Designing an antibody Fv against a HigB family toxin

A proline sits in a short loop between a helix and a strand, offering a nonpolar ring among largely polar neighbors. That is our landmark on the target, a HigB family toxin from a type II toxin-antitoxin system of the Pseudomonadaceae.

Here is the target sequence: MRLLGRDKLLPLKGKSEQIDKWISSWVSEIANANWKSPDELIEQYPSAQKVKEGHFSFCVCSSRYFIELTIAFAQGIAIITAPIKKL

And here is the starting Fv: VH: QVHLVQSGAEVKEPGSSVTVSCKASGGTDSNLDISWVRQAPGQGLEWMGGIFVINGFTTSAQRFQGRVTFTADESTTTVYMDLSSLRSDDTAVYYCARLRFRPRENSAGESLPGLDSWGQGTLVTVSS VL: EIVMTQSPATLSLSSGERATLSCRASRSVRRRLAWYQQKPGQAPRLLIYDASKRATGFSARFAGSGSGTEFTLTISSLQSEDSAIYYCQQLYHGYNLTFGQGTKVEIK

This is the structural model for those sequences.
Amino acid sequence: MRLLGRDKLLPLKGKSEQIDKWISSWVSEIANANWKSPDELIEQYPSAQKVKEGHFSFCVCSSRYFIELTIAFAQGIAIITAPIKKL
Amino acid sequence: QVHLVQSGAEVKEPGSSVTVSCKASGGTDSNLDISWVRQAPGQGLEWMGGIFVINGFTTSAQRFQGRVTFTADESTTTVYMDLSSLRSDDTAVYYCARLRFRPRENSAGESLPGLDSWGQGTLVTVSS
Amino acid sequence: EIVMTQSPATLSLSSGERATLSCRASRSVRRRLAWYQQKPGQAPRLLIYDASKRATGFSARFAGSGSGTEFTLTISSLQSEDSAIYYCQQLYHGYNLTFGQGTKVEIK
């Protein structure tokens, strides 16, 4: 996938070593992913939730932080939105 | 190690509702995802649905949609299953079970190891 | 919906024999397959996850294998305490976790 919006992850940098490692792996994995459908995304990230068509929410390292990803599967483009902390 | 303790057995009339509680204790992580599985006498396991507590997301099997509701009280680490419009074929043992996502080594990806902790079960009997 | 079909319904064997239990998915579930053991009057126990990984507390006599649509649970030397019902469950969809109907294992 062509991954855009990586700068949106800056607020999470340095919160913990565990979060930093998770984000580094996640960014690399999304950038190298070749998902043709939502089912392939969910296979790799079974805790990810489809919020609406083409929009997925990922829990950051079992924390209260979430990342939303907008995906155009046909075009191979993924766009990161700002992280959300849930109570 | 998570321990799941369920509320006691219930006897209900047809058309009524039941609430089964499931209290979790002993775990160290804040993410507690609970599935509900029932088993009618002499029958197999039937997945009903579940709640993803930290996300507030619920899902149910199609045959229970409109009749089942899952809720959580995070302050007491307790989840609830409400089943309405009871009928005699709802007589079953109802289990809560923890669904746990395990991180893969050196990855943000996950494995899904199944339902690794189960409550003791709650018998719900719906009189004829 | 993914339908899980187990065979045989009942498997009656002598102590020490090899038991082979089958589980078939109506669609590929890749390796997102778990096995459970349930003894009478007890809650099920997770036995196998990710198709082949054994849960803590189970003997190496239990082995899971397969991927896609066809899966096998093998008990290499059947013991009396292995008498139970075994269920497979697919976890491919994450939010629709269907079970097979079960295979009862009996000791003659």
């Amino acid at each position: 996938m062509r991954l855009l919006g990586r700068d949106k992850l800056l607020p999470l940098k340095g919160k913990s070593e565990q979060i930093d490692k998770w984000i580094s792996s996640w960014v690399s994995e999304i950038a190298n992913a070749n998902w043709k459908s939502p089912d392939e995304l969910i296979e790799q990230y079974p805790s990810a939730q489809k919020v609406k068509e083409g929009h997925f929410s990922f829990c950051v390292c079992s924390s209260r932080y979430f990342i939303e990803l907008t995906i155009a599967f046909a075009q191979g483009i993924a766009i990161i939105t700002a992280p959300i902390k849930k109570l | 190690q998570v321990h799941l303790v369920q509320s006691g057995a219930e006897v209900k009339e047809p058309g009524s509702s039941v609430t089964v509680s499931c209290k979790a204790s002993g775990g160290t992580d804040s993410n507690l995802d609970i599935s509900w599985v029932r088993q009618a006498p002499g029958q197999g396991l039937e997945w009903m649905g579940g709640i993803f507590v930290i996300n507030g997301f619920t899902t149910s099997a199609q045959r229970f949609q409109g009749r089942v509701t899952f809720t959580a009280d995070e302050s007491t680490t307790t989840v609830y299953m409400d089943l309405s419009s009871l009928r005699s074929d709802d007589t079953a043992v109802y289990y809560c079970a923890r669904l746990r996502f395990r991180p893969r080594e050196n990855s943000a990806g996950e494995s899904l190891p199944g339902l690794d902790s189960w409550g003791q079960g709650t018998l719900v009997t719906v009189s004829s | 919906e993914i339908v899980m079909t187990q065979s045989p319904a009942t498997l009656s064997l002598s102590s020490g024999e090899r038991a082979t239990l089958s589980c078939r998915a109506s669609r590929s579930v890749r390796r997102r397959l778990a096995w459970y053991q349930q003894k009478p009057g007890q809650a099920p126990r997770l036995l196998i996850y990710d198709a082949s990984k054994r849960a803590t507390g189970f003997s190496a006599r239990f082995a899971g294998s397969g991927s896609g649509t066809e899966f096998t649970l093998t008990i290499s030397s059947l013991q009396s305490e292995d008498s139970a019902i075994y269920y497979c469950q697919q976890l491919y969809h994450g939010y629709n976790l269907t079970f097979g109907q079960g295979t009862k294992v009996e000791i003659k």

Every structure and outcome you will see comes from computer prediction, and none from an assay. Numbering runs sequentially along each chain. Binder residues carry the label VH or VL, and the rest belong to the target, including our proline, P46. Each candidate adds a mutation to the incumbent, the best design so far, and is compared with it.

Candidate 1. We begin in CDR-H3 with VH S107H. The serine makes a hydrogen bond to E29, on a target helix. Predicted affinity is much lower. The model cannot place this binder with confidence, so we have no new contacts to inspect. A histidine ring may be too bulky to stand in for the small hydroxyl.

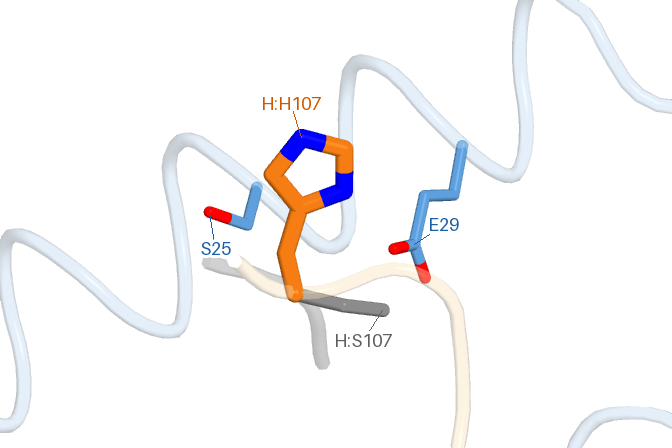
VH S107H beside target S25 and E29, with the old side chain in gray, the new one in orange and target residues in blue. In every panel, a dashed line is a polar contact in that particular model; the text follows the consensus of the predictions, so the two can differ.

Candidate 2. Next door is VH A108I. The alanine rests against target W22 and W26, and its backbone hydrogen-bonds to E29. Predicted affinity falls steeply, and again no reliable pose emerges. Isoleucine suits tryptophans chemically, but I suspect this space holds little more than a methyl group.

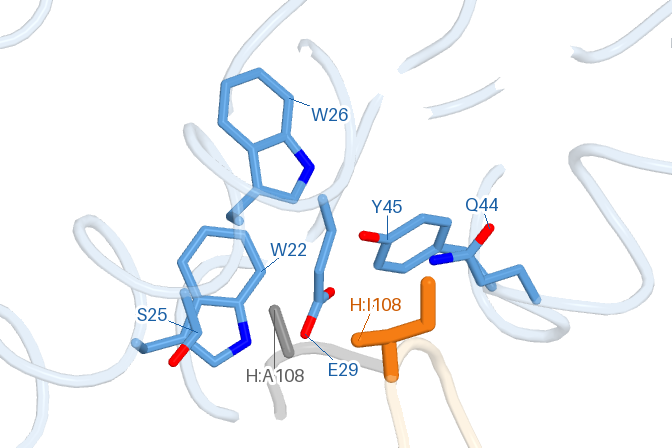
VH A108I laid onto the earlier design's pose, near target W22, W26 and E29.

Candidate 3. Now take VH E110H. The glutamate lies against P46, hydrogen-bonds to both the side chain and backbone of S47, and makes a backbone-to-backbone bond with Q44. The result is lower predicted affinity. Histidine retains only the P46 packing, which suggests that the hydrogen bonds are a real part of this position's value.

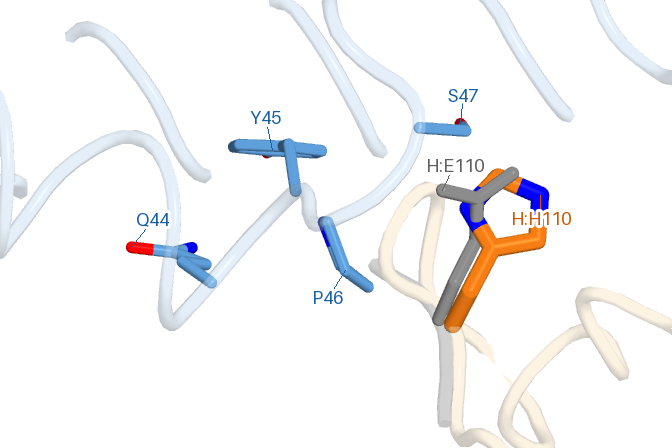
VH E110H with target Q44, Y45, P46 and S47.

Candidate 4. We cross to CDR-L1 for VL R27N, where the arginine forms a salt bridge with target D39. Predicted affinity is essentially unchanged. The asparagine makes no lasting contact, so the bridge appears dispensable, perhaps because water competes well for these charges. We keep the starting design.

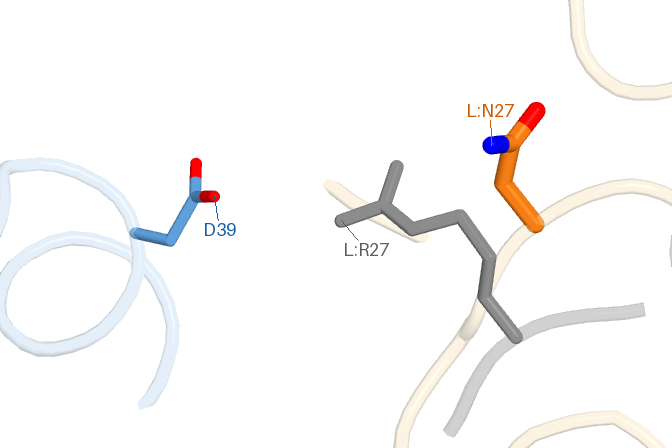
VL R27N and target D39.

Candidate 5. In the same loop comes VL R32D. This arginine hydrogen-bonds to the backbone of E43 and packs against E43 and P46. Here predicted affinity is far lower, and the model finds no pose it trusts. A long, positive donor has become a short, negative acceptor beside a target glutamate, so lost reach and repulsion are both plausible causes.

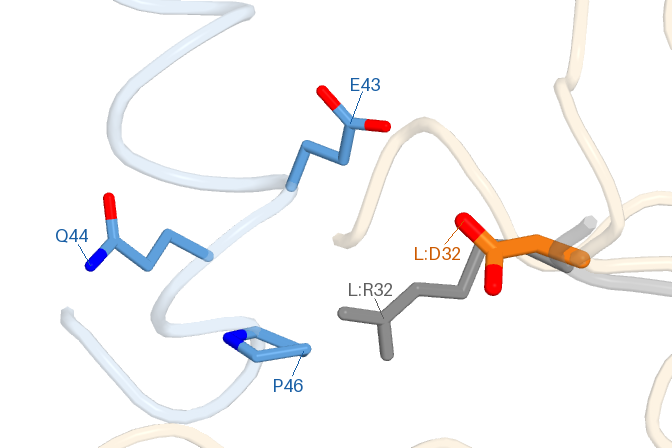
VL R32D with target E43, Q44 and P46.

Candidate 6. VH S107P returns to the serine that bonds to E29. Predicted affinity comes out lower. The proline has no stable target contact, and VH A108 loses both tryptophans and its backbone bond to E29, now packing on E29 and bonding to Q44. VH E110 picks up Y45. Taken with the histidine result, this suggests that serine helps seat the loop against the helix.

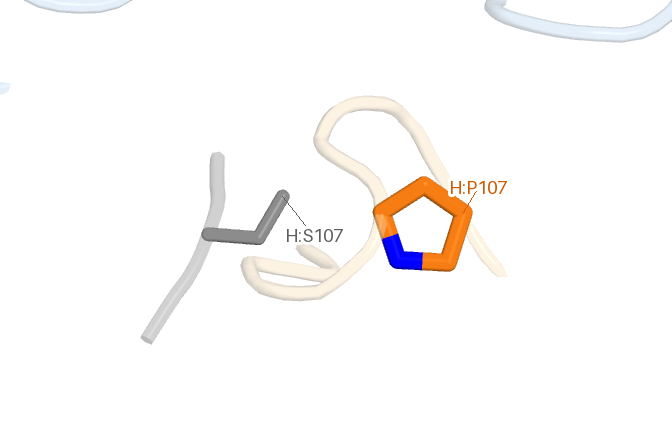
VH S107P, with the old binder laid onto the new pose and no target residue near enough to draw.

Candidate 7. In CDR-H1 we try VH N31Y, replacing an asparagine that has no consistent contact with the target. Predicted affinity stays about level. The tyrosine finds no partner either, though VH F52 now touches Q49. A larger side chain seems to offer little without a surface to meet, and the incumbent stays.

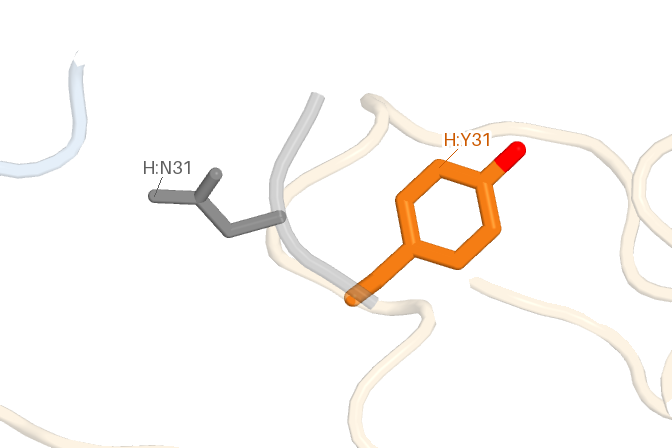
VH N31Y, with the old binder laid onto the new pose and no target residue within drawing range.

Candidate 8. One position earlier is VH S30P, and this serine also lacks a steady target contact. Predicted affinity is higher, making this the new incumbent. The proline only grazes S62, but look at CDR-H2: VH F52 and VH I54 now pack against F66, and VH N55 against K86. Proline restricts the backbone, so it may favor a CDR-H1 shape that lets the adjacent loop settle onto the target.

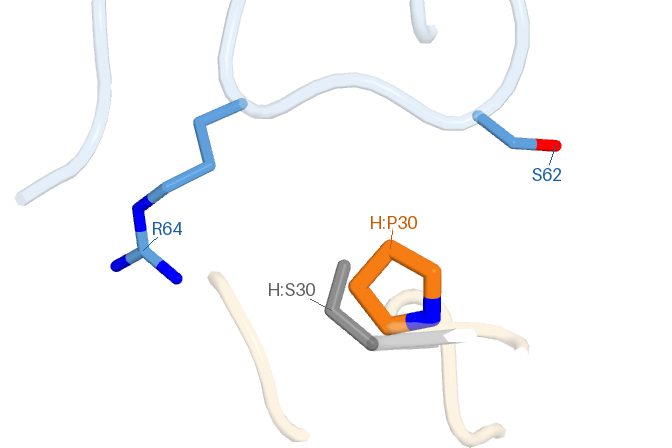
VH S30P near target S62 and R64.

Candidate 9. With that proline carried forward, we try VH N55W in CDR-H2. The asparagine hydrogen-bonds to Q49 and touches F66 and K86. We get lower predicted affinity. The tryptophan spreads across S47, A48, Q49, S57, F58, C59 and F66, and the VL side gains contacts too. Yet the Q49 bond goes, VH F52 and VH I54 leave F66, and VH N31 leaves S62. The big ring apparently displaces its neighbors.

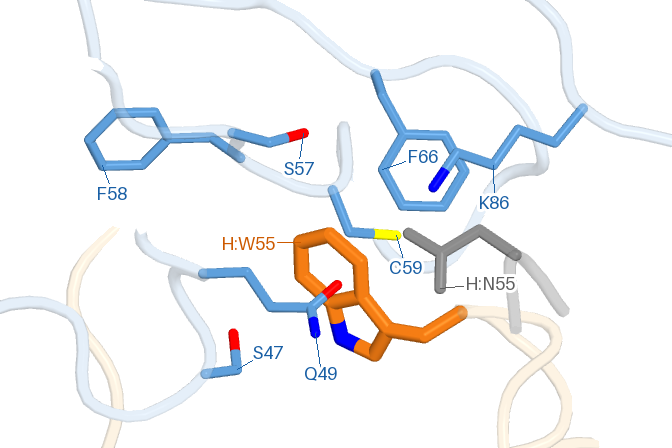
VH N55W with target residues including S47, Q49, C59 and F66.

Candidate 10. VH G109N changes a CDR-H3 glycine that just brushes E29, Q44 and Y45. Predicted affinity drops. The asparagine packs on Q44 and bonds to its backbone, but VH E110 loses its own bond there, and VL R30 loses its salt bridge with E43. Glycine may allow a close turn that a side chain disturbs.

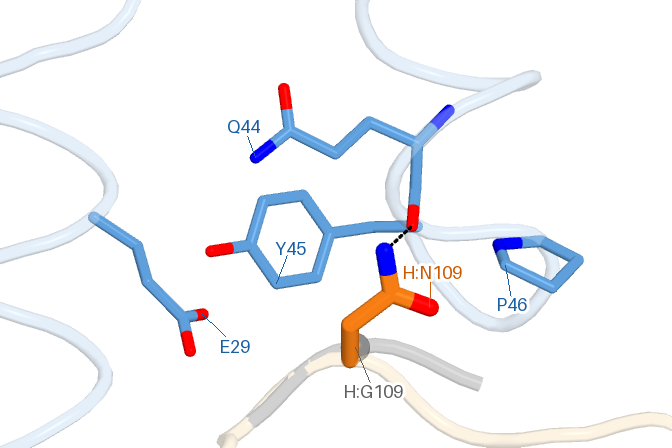
VH G109N with target E29, Q44, Y45 and P46.

Candidate 11. With VH P30I we revisit the proline, which lightly touches S62. Predicted affinity is lower than the incumbent's. Isoleucine only skims R64, while VH N31 parts from S62, VH F52 parts from F66, and VH N55 loses its Q49 bond. This fits the idea that proline's backbone constraint matters more than its nonpolar character.

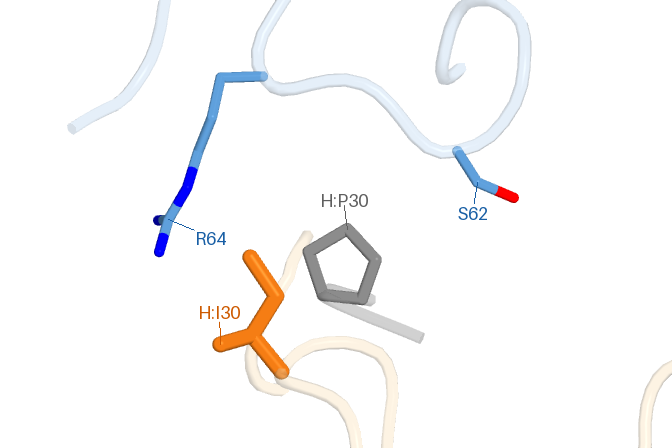
VH P30I near target S62 and R64.

Candidate 12. Back in CDR-H2, VH F57H replaces a phenylalanine lying against Q49 and K50, on a target strand. Predicted affinity rises, and the incumbent becomes VH S30P+F57H. Histidine keeps only the Q49 contact, so the contacts do not explain the gain. A smaller, more polar ring may simply suit this polar surface.

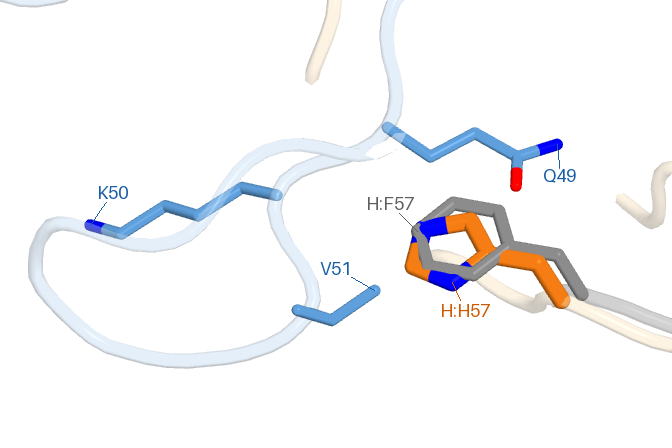
VH F57H with target Q49, K50 and V51.

Candidate 13. VH E110D shortens the glutamate that engages Q44, P46 and S47. This time predicted affinity is much lower. Aspartate keeps a hydrogen bond to S47 but loses the P46 packing and the bonds to the target backbone. VH L112 also leaves P46, and VL Y95 leaves K50. The charge is the same, so reach and geometry are the likely issue, as they may be for histidine.

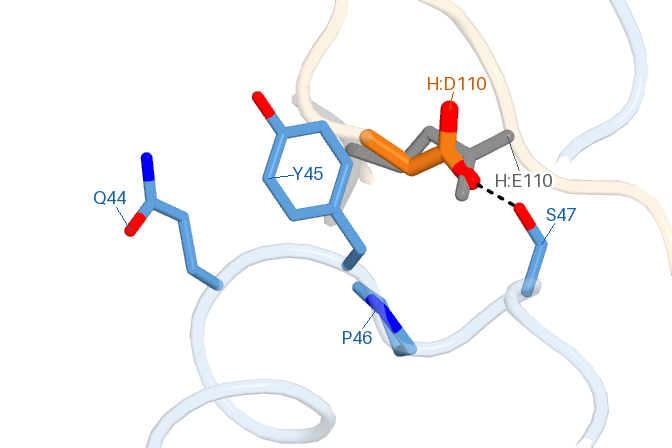
VH E110D with target Q44, Y45, P46 and S47.

Candidate 14. VH L112A trims a CDR-H3 leucine that packs against P46. The mutation gives lower predicted affinity. Alanine makes no persistent contact, and VH N31 loses a hydrogen bond to S62. A methyl group is presumably too short to cover the proline ring.

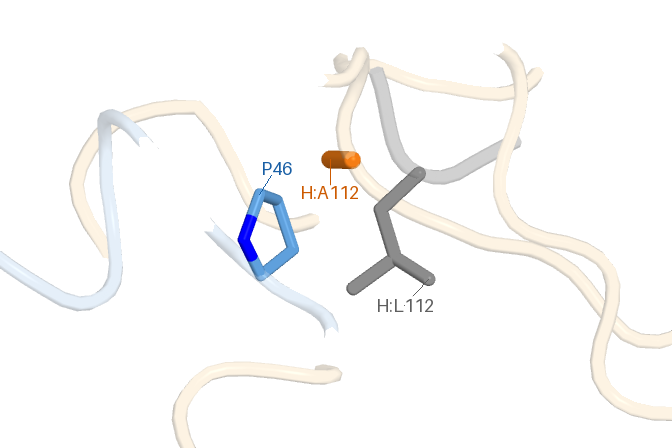
VH L112A and target P46.

Candidate 15. In CDR-L3, VL Y95W replaces a tyrosine that now lies against K50. Predicted affinity is sharply lower. The tryptophan contacts Q49 instead, while VH F52 comes off F66 and VL R32 stops packing on E43. With losses in both chains, the wider ring may be shifting how the whole Fv sits.

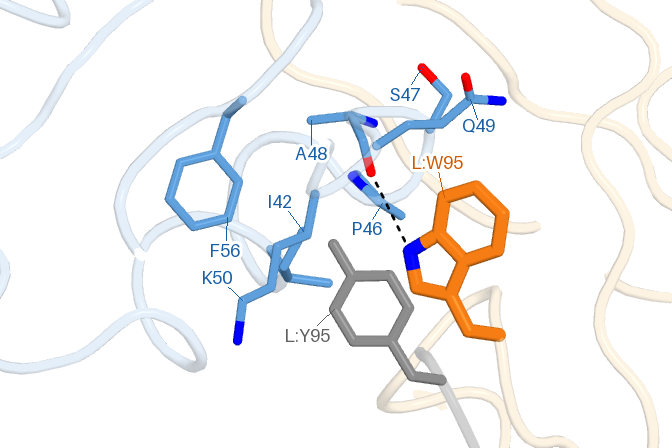
VL Y95W with target residues including P46, A48, Q49 and K50.

Candidate 16. VH L112V puts another side chain in place of the leucine on P46. Predicted affinity falls a long way. Valine still touches P46, and VL R32 joins it there, but VL R32 loses its E43 packing and VL Y95 loses K50. The contacts do not readily explain why this costs more than alanine. Both lack leucine's reach, and valine's branching near the backbone may also distort the loop.

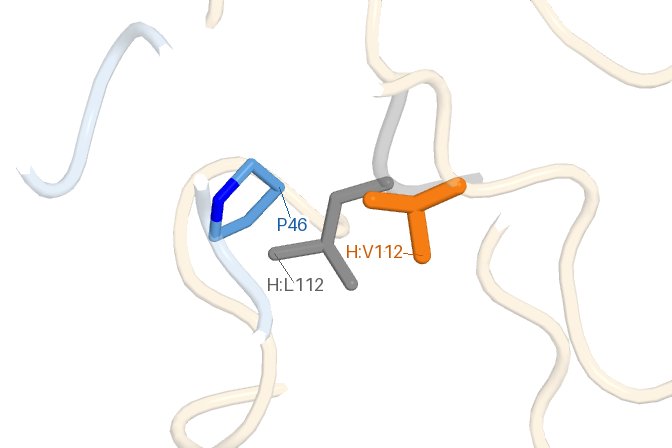
VH L112V and target P46.

Candidate 17. VH G109Y returns to the glycine that sits lightly against E29, Q44 and Y45. Once more, predicted affinity is lower. Tyrosine packs against those same residues and makes a backbone bond to E29, while VL R32 loses its E43 packing. As with asparagine, new local contacts come with a loss at E43, suggesting that the loop fits best with glycine.

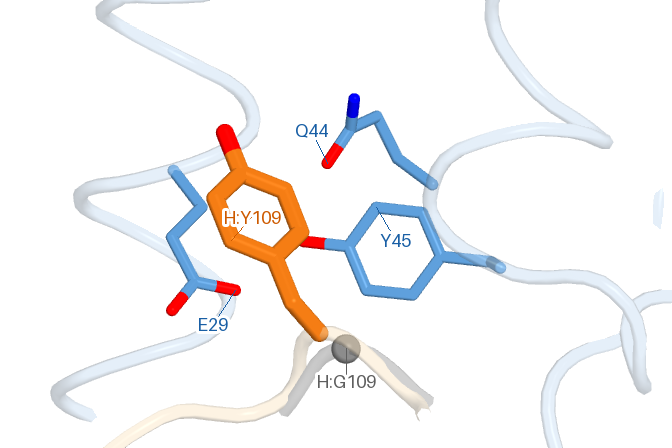
VH G109Y with target E29, Q44 and Y45.

Candidate 18. VL R30Y replaces a CDR-L1 arginine that packs against E43 and forms a salt bridge with it. Predicted affinity goes down. The tyrosine holds no steady contact, presumably because a neutral ring cannot replace the charge pairing. Unlike the bridge to D39, this one seems to count.

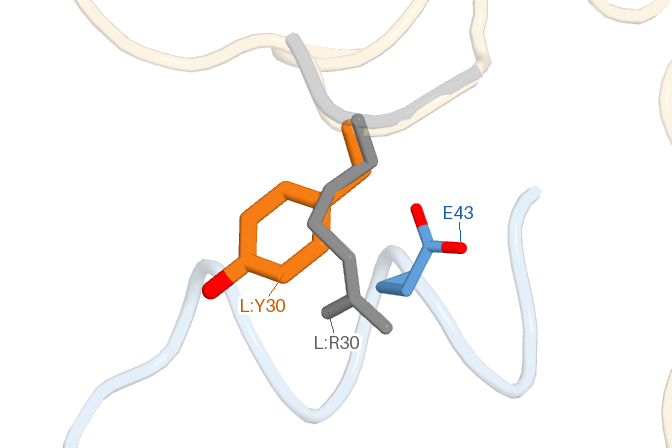
VL R30Y and target E43.

The best design overall is therefore candidate 12, VH S30P+F57H. Its predicted affinity is far higher than the starting design's, and its interface is modelled with confidence.

Here is its sequence: VH: QVHLVQSGAEVKEPGSSVTVSCKASGGTDPNLDISWVRQAPGQGLEWMGGIFVINGHTTSAQRFQGRVTFTADESTTTVYMDLSSLRSDDTAVYYCARLRFRPRENSAGESLPGLDSWGQGTLVTVSS VL: EIVMTQSPATLSLSSGERATLSCRASRSVRRRLAWYQQKPGQAPRLLIYDASKRATGFSARFAGSGSGTEFTLTISSLQSEDSAIYYCQQLYHGYNLTFGQGTKVEIK

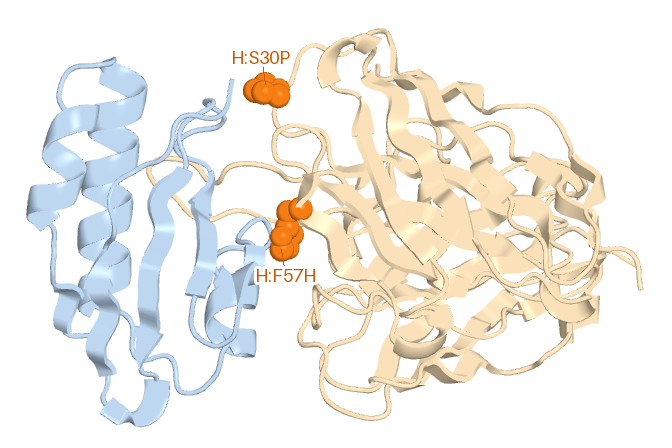
The final complex, with the target in pale blue, the binder in pale orange and the side chains that differ from the start as orange spheres.

So what does this target want? At the P46 loop, the predictions favor a full-length glutamate at VH 110, bonding to Q44 and S47, and a leucine at VH 112 to cover the proline. Against the helix bearing W22, W26 and E29, they favor small residues: a hydrogen-bonding serine at VH 107, alanine at VH 108 and glycine at VH 109. Around E43 they favor arginines at VL 30 and VL 32, whereas VL 27 can give up its charge.

Across Q49, K50 and F66, the modelled preference is for asparagine at VH 55, histidine at VH 57 and tyrosine at VL 95, with proline at VH 30 apparently helping VH F52 and VH I54 into place. VH F101 on P46 and S47, VH E74 on R64, and VL Y92 on D39 and E43 also sit in the interface, but their importance is untested.

The predictions argue against adding bulk to the small CDR-H3 residues, shortening the side chains that reach the P46 loop, putting negative charge at VL 32, or placing tryptophan at VH 55 or VL 95. They favor side chains that leave their neighbors' contacts intact, even over ones that touch more of the target.